Mutating a minibinder against an archaeal DUF2769 protein

The target was a DUF2769 domain-containing protein from Archaea, possibly a single domain of it, and the binder was a 90-residue minibinder. Every structure and binding effect described here was computed, not measured.

Target sequence: MPKDMTFEKTMEAMSKMSPEEMKNTIAELTKMCICGKCPSYKGTGEKRLLFCATGKSTLIKNEKGCLCPTCPVTEKIGLRWIYYCTKGSGKEQSGM

Starting binder: SLERQIEEILEGIRRVMSHPGTKEEIAEMARERGVSAEEYSKLFFRKAFRMELERRGLPDDYSDEDLDKIYAPFAAEMARREAEERRRNQ

Modelled complex:
């Protein structure tokens, strides 16, 4: 069932943002991100977060589990995939 | 078929939740929130299941109670497989 803030509605809203608005939105989402706790992230040397919005990592190679189902960003922007760190952002996995 | 897609969903979730790293972080997150690891695991399962339904375009006609009923045998199977693995490694 669609929600008020579906992934598609969120992507549409983000597409209308100025660069400054997008920068602020990314900063806010990054504060909510739990990638740093993820078993696939730890020990890789990776320092980036928010792969779901910013694209896959070049350092994370092994899928050792995924915490994205309970990540606050998942609910906030209506994400429905996992392993963004190795498979790509939500936009890339949706085919948008 | 729907039955096949549900089986694929469950197997995919099992692979994620059975990782030792995922189990360790679920336990830590549960402790931070003041709930049991089992309670937080049920929450994780419900969120993952609903996400997969949406991703596949399947109707989400499940209550939390329905998902907890599905989770019970799912969790028992994970525990059984873990016990078998430990015995083989001893």
């Amino acid at each position: 069932m669609p929600k008020d803030m579906t992934f598609e509605k969120t992507m549409e809203a983000m597409s209308k943002m100025s660069p400054e608005e997008m920068k602020n939105t990314i900063a806010e989402l990054t504060k909510m991100c739990i990638c740093g706790k993820c078993p696939s992230y730890k020990g890789t040397g990776e320092k980036r977060l928010l792969f779901c919005a910013t694209g896959k990592s070049t350092l994370i190679k092994n899928e050792k589990g995924c915490l994205c189902p309970t990540c606050p960003v998942t609910e906030k922007i209506g994400l429905r995939w996992i392993y963004y760190c190795t498979k790509g952002s939500g936009k890339e996995q949706s085919g948008m | 078929s729907l039955e096949r897609q549900i089986e694929e969903i469950l197997e995919g979730i099992r692979r994620v939740m059975s990782h030792p790293g995922t189990k360790e972080e679920i336990a830590e997150m549960a402790r931070e929130r003041g709930v049991s690891a089992e309670e937080y695991s049920k929450l994780f399962f419900r969120k993952a299941f609903r996400m997969e339904l949406e991703r596949r375009g399947l109707p989400d006609d499940y209550s939390d109670e329905d998902l907890d009923k599905i989770y019970a045998p799912f969790a028992a199977e994970m525990a059984r497989r873990e016990a078998e693995e430990r015995r083989r490694n001893q």

The starting design laid helix 3 across the target's Pro69 and Thr70. Binder Phe44 and Lys47 touched both, Ala48 and Met51 rested on Pro69, and Tyr40 hydrogen-bonded to Thr70. Lys47 and Glu54 formed salt bridges with target Glu75 and Arg80, respectively, while Arg55 lay against target Arg80 and Trp81.

From helix 2, Met29 touched target Leu67, and Glu25 and Glu32 paired with target Lys42 and Lys37. Val16 in helix 1 met target Cys66, and His19, in the following loop, lay along target Glu63 to Gly65. Each trial was compared with the reference, the best design up to that point.

1. Lys47Glu and Arg55Val, both in helix 3, were together predicted to destabilize the complex greatly. The variant could not be placed reliably on the target. An acid at position 47 would face target Glu75, turning a salt bridge into likely repulsion, and valine is probably too short to reach target Arg80 and Trp81. The two effects could not be separated.

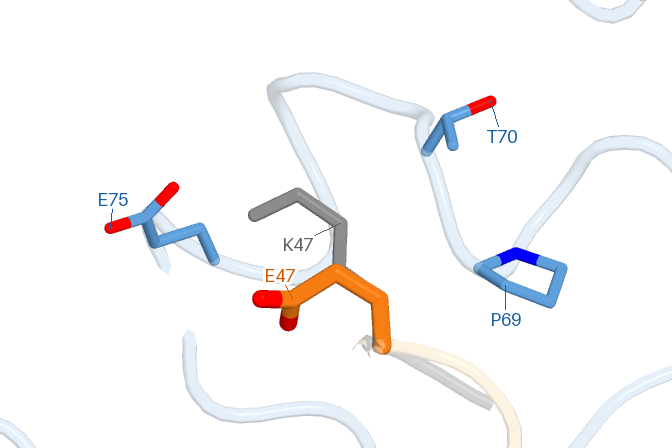
Lys47Glu overlaid on the earlier pose near target Pro69, Thr70 and Glu75, with the old side chain gray, the new one orange and target residues blue. Dashes in these pictures mark polar contacts in a single prediction; the text goes by what most predictions agree on, which may be fewer bonds.

2. Pairing His19Asn in the loop with Ala48Gln in helix 3 was predicted to destabilize the complex. His19 had hydrogen-bonded to the backbone of target Glu63, and Ala48 had sat against target Pro69. No dependable pose emerged, so a disturbed loop contact and crowding by the larger glutamine both remained possible causes.

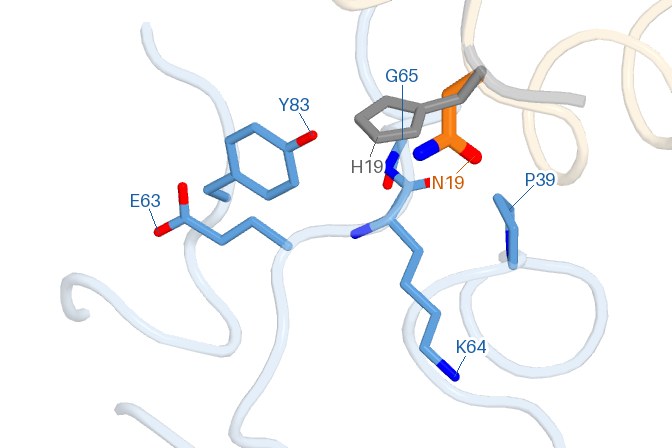
His19Asn superimposed on the earlier pose, with target Pro39, Glu63, Lys64, Gly65 and Tyr83.

3. Val16Tyr in helix 1 was predicted to leave stability about unchanged. Valine had touched target Cys66, whereas the longer tyrosine reached Pro69 and Ile82. One nonpolar contact seems to have been traded for another of similar worth, and Val16 stayed.

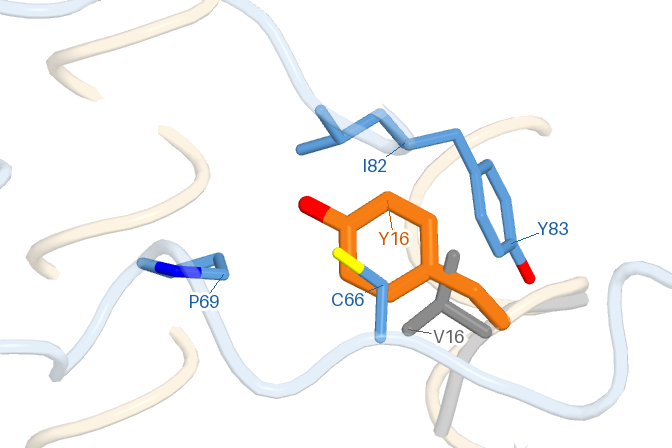
Val16Tyr beside target Cys66, Pro69, Ile82 and Tyr83.

4. His19Leu, alone in the loop, was predicted to destabilize the complex. Histidine had lain against target Lys64 and Gly65 while bonding to the Glu63 backbone. Leucine's side chain cannot make that bond, which may have mattered in this design, although the variant's position was too uncertain to show the cause. The starting design remained the reference.

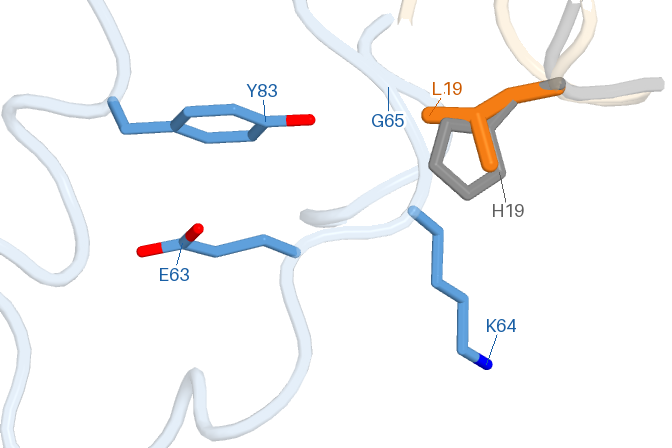
His19Leu set onto the earlier pose, with target Glu63, Lys64, Gly65 and Tyr83.

5. Thr22Gln in helix 2 was predicted to stabilize the complex greatly. Threonine had only grazed target Pro39 and the loop from Lys64 to Leu67. Glutamine settled against Gly65 and hydrogen-bonded to the Cys66 backbone. Its extra length probably let a polar group reach exposed main chain that threonine could not. This variant became the reference.

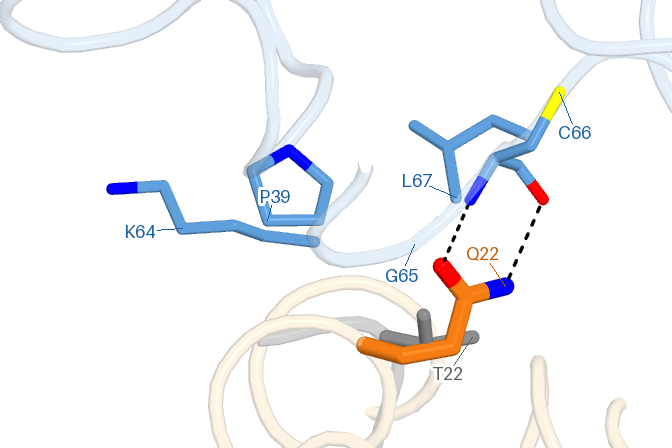
Thr22Gln with target Pro39 and Lys64 through Leu67.

6. With Tyr40Ser in helix 3, the prediction was a large destabilization. Tyrosine had both leaned on target Thr70 and hydrogen-bonded to it, and the serine variant had no well-defined pose. Serine also carries a hydroxyl, but close to the backbone, so the ring probably supplied necessary reach as well as surface. Tyr40 was kept.

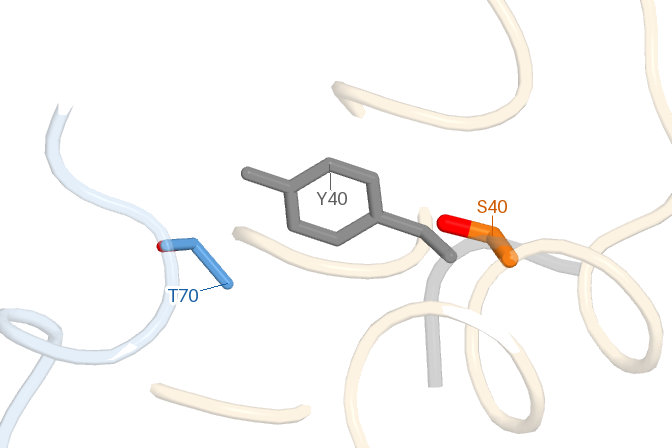
Tyr40Ser next to target Thr70.

7. His19Phe in the loop and Glu25Ala in helix 2 were jointly predicted to stabilize the complex. Phe19 rested on target Lys64, without histidine's backbone bond. Ala25 kept target Leu67 but gave up Lys37, Pro39 and the salt bridge to Lys42. Binder Glu28 took over that bridge, while Met29 and Glu32 gained packing against target Lys37. Helix 2 may have seated better with a small residue at 25, but neither mutation could be credited alone. Both entered the reference.

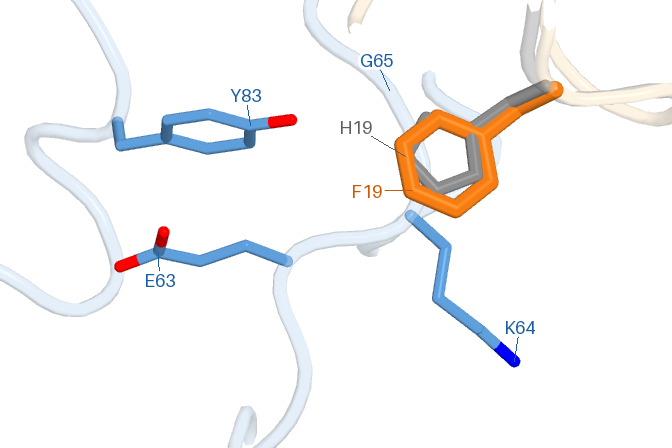
His19Phe beside target Glu63, Lys64, Gly65 and Tyr83.

8. Phe19Asn made little difference to predicted stability. Asparagine kept the loop's contact with target Lys64 and added Gly65, and binder Ala25 gained target Pro39. Since a small polar residue served about as well, the aromatic ring appeared dispensable. The reference kept Phe19.

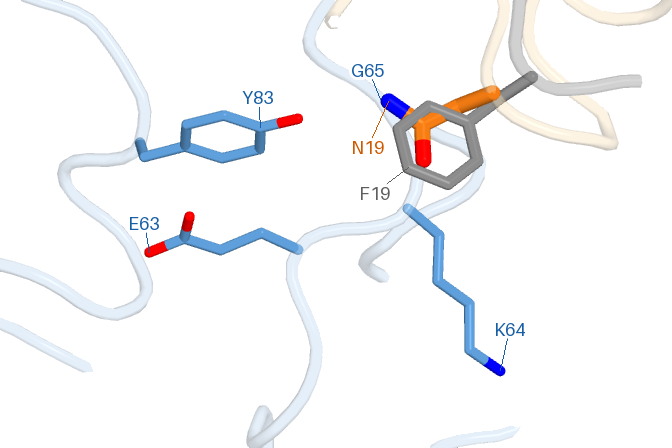
Phe19Asn near target Glu63, Lys64, Gly65 and Tyr83.

9. Two helix 3 mutations, Lys47Tyr and Met51Trp, were predicted to destabilize the complex severely. Tyr47 kept target Pro69, lost Thr70 and replaced the Glu75 salt bridge with a hydrogen bond. Trp51 retained methionine's contacts with target Pro69, Thr74, Arg80 and Trp81, and added Cys68, Leu79 and Ile82. Touching more of the target was therefore no guarantee of improvement. The lost charge pair or the strain of fitting bulky rings may have outweighed the added surface.

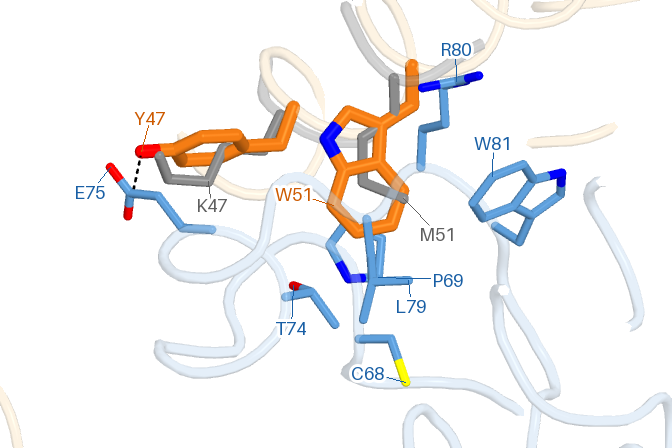
Lys47Tyr and Met51Trp among target Cys68, Pro69, Thr74, Glu75, Leu79, Arg80 and Trp81.

10. Phe44Met combined with Ala48Gln, a turn apart on helix 3, was predicted to destabilize the complex strongly. Phe44 had spanned target Cys66, Leu67, Pro69 and Thr70, but Met44 touched only Pro69. Gln48 also met Pro69, and binder Glu32 lost its packing on target Lys37. Either thinner coverage or a large polar group against the proline could have been responsible.

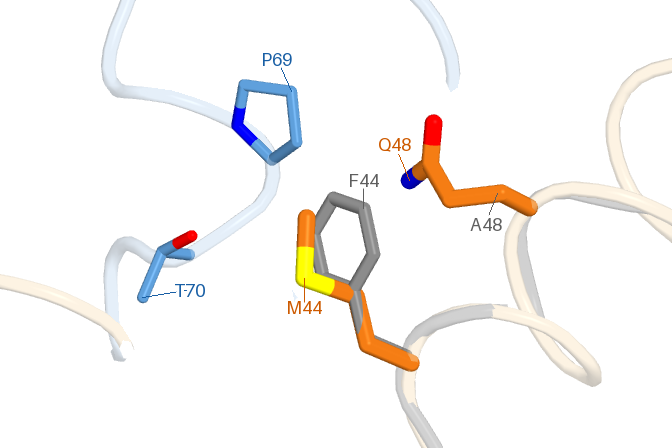
Phe44Met and Ala48Gln at target Pro69 and Thr70, with the old binder overlaid on the new pose.

11. Phe19Glu was predicted to neither stabilize nor destabilize the complex appreciably. Glutamate lay against target Lys64 and Gly65, and binder Ala25 again reached target Pro39. No salt bridge to Lys64 appeared, a reminder that neighboring opposite charges do not always pair. The mutation was not carried forward.

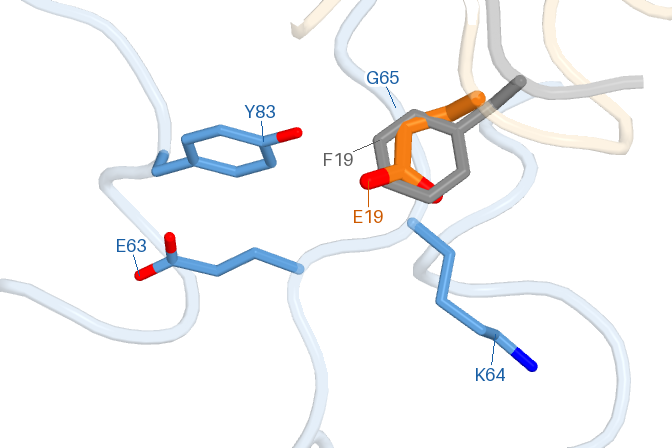
Phe19Glu alongside target Glu63, Lys64, Gly65 and Tyr83.

12. Phe44Met by itself left predicted stability much the same. Methionine held target Leu67 and Thr70 while losing Cys66 and Pro69, so a flexible nonpolar chain seemed an adequate substitute, though Phe44 stayed. This pointed to Ala48Gln, alone or in combination with Met44, as the source of the loss in trial 10. The space against Pro69 probably suits a small residue.

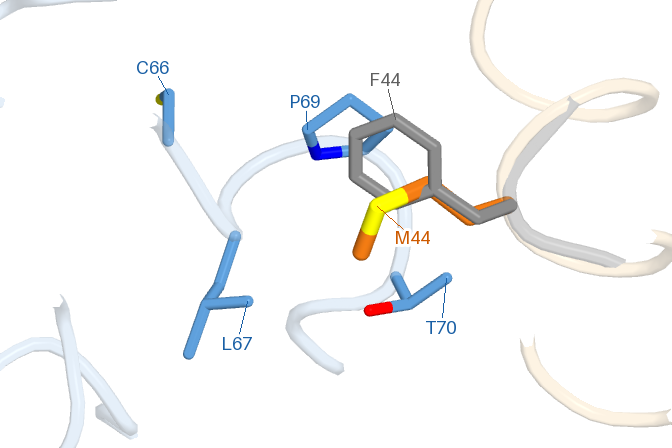
Phe44Met with target Cys66, Leu67, Pro69 and Thr70.

13. Gln22Thr in helix 2, together with Leu43Lys in helix 3, was predicted to destabilize the complex. Thr22 lost the bond to the target's Cys66 backbone, and Lys43 scarcely reached target Thr70, where leucine had rested. Binder Phe19 gained target Gly65, but Met29, Glu32 and Phe44 lost packing on target Ile34, Lys37 and Cys66, respectively. Trial 5 made the reversal at 22 the likelier cause, without excluding a cost from lysine.

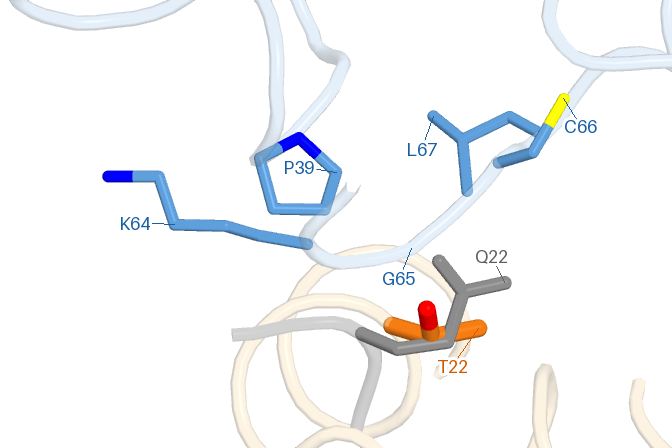
Gln22Thr near target Pro39 and Lys64 through Leu67.

14. The loop mutation Phe19Val was predicted to destabilize the complex. Valine touched target Lys64 and Gly65, and binder Ala25 gained target Pro39. The tolerated asparagine and glutamate had done the same, so the contacts did not explain the loss. Valine's branching next to the backbone may have suited the loop's shape poorly.

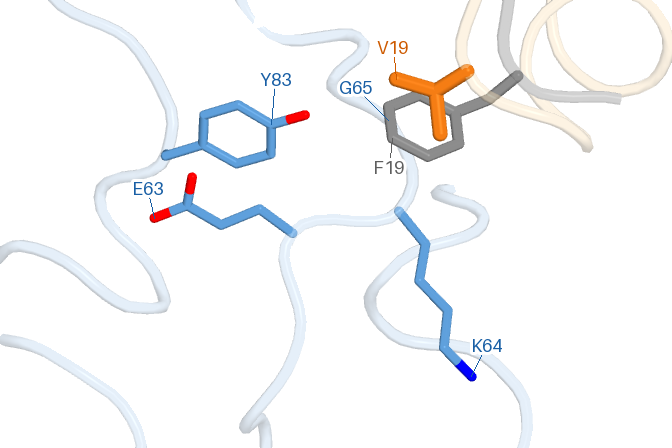
Phe19Val beside target Glu63, Lys64, Gly65 and Tyr83.

15. Phe19Leu in the loop plus Glu54Arg in helix 3 had no clear effect on predicted stability. Leu19 kept target Lys64. Arg54 still touched target Arg80 but now formed its salt bridge with target Asp4, which may have offset the charge reversal. Binder Ala25 and Met51 gained target Pro39 and Ile82, while Phe44 lost Cys66. Leucine had fared worse in trial 4, but against histidine and in a different background. Neither mutation was kept.

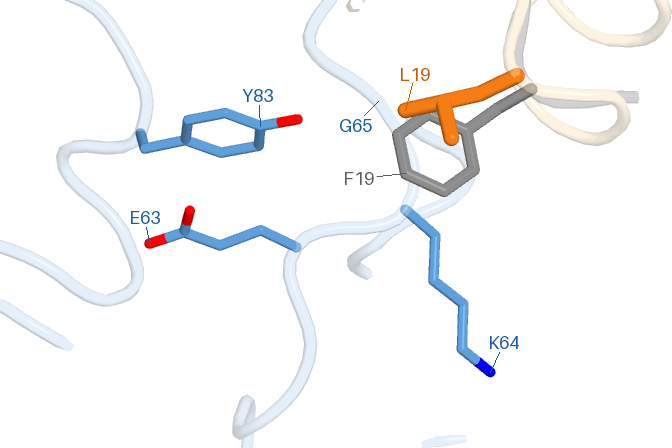
Phe19Leu with target Glu63, Lys64, Gly65 and Tyr83.

16. For Met29Ile in helix 2, the complex was predicted to be about as stable as the reference. Isoleucine kept target Lys37 and exchanged Ile34 for Leu67. Binder Phe19 gained target Gly65, and Glu32 lost its packing on target Lys37. These shifts apparently balanced, and Met29 remained.

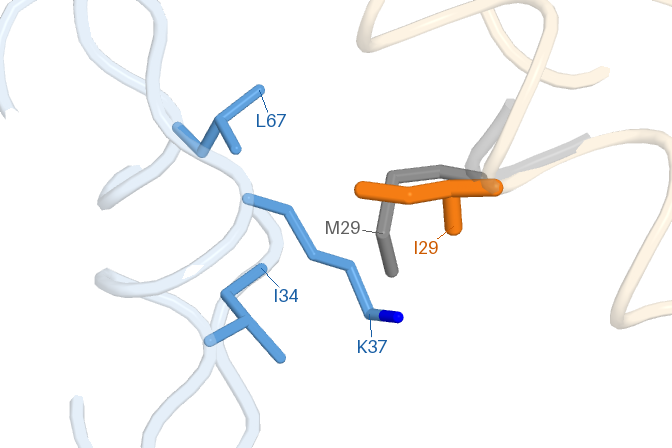
Met29Ile among target Ile34, Lys37 and Leu67.

17. Leu43Thr in helix 3 was predicted to be roughly neutral. The shorter threonine only brushed target Thr70, against which leucine had packed. That contact therefore seemed to contribute little, in contrast to the one binder Tyr40 made with the same residue. The reference was unchanged.

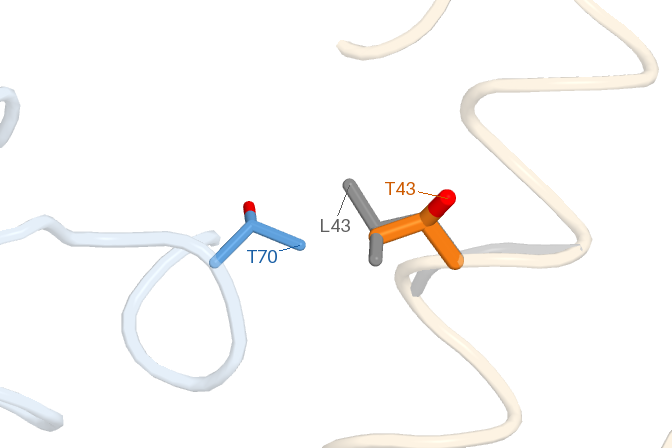
Leu43Thr next to target Thr70.

The best design overall came from trial 7 and carried His19Phe, Thr22Gln and Glu25Ala. It was predicted to form a far more stable complex than the starting design, and its interface was modelled with confidence.

Final binder: SLERQIEEILEGIRRVMSFPGQKEAIAEMARERGVSAEEYSKLFFRKAFRMELERRGLPDDYSDEDLDKIYAPFAAEMARREAEERRRNQ

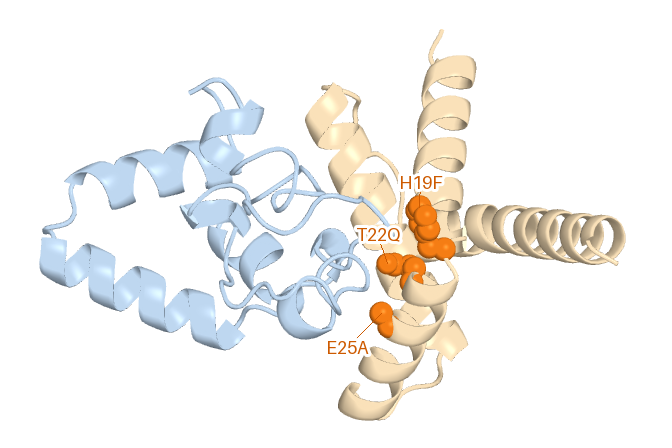
The whole final complex, with the target pale blue, the binder pale orange and the side chains from His19Phe, Thr22Gln and Glu25Ala as orange spheres.

For this target, the predictions favored a binder that covers Pro69 and Thr70 with one helix and reaches the backbone of the neighboring loop with another. The clearest gain came from binder Gln22, long and polar enough to bond to the target's Cys66 backbone. On helix 3, they favored tyrosine at 40 for its reach to Thr70, a sizeable nonpolar residue such as phenylalanine or methionine at 44, and probably a small one at 48. Lys47, paired with target Glu75, and the flexible Met51 were best retained, although both were changed only in double mutants. On helix 2, the favored arrangement had alanine at 25, with acids at 28 and 32 facing target Lys37 and Lys42.

Binder positions 16, 29 and 43 each tolerated a substitution, and in the final background position 19 accepted aromatic, polar or acidic side chains. The predictions argued against valine at 19, short residues at 22 or 40, and glutamine at 48. They also disfavored aromatic rings at both 47 and 51, and the combined removal of the positive charges at 47 and 55.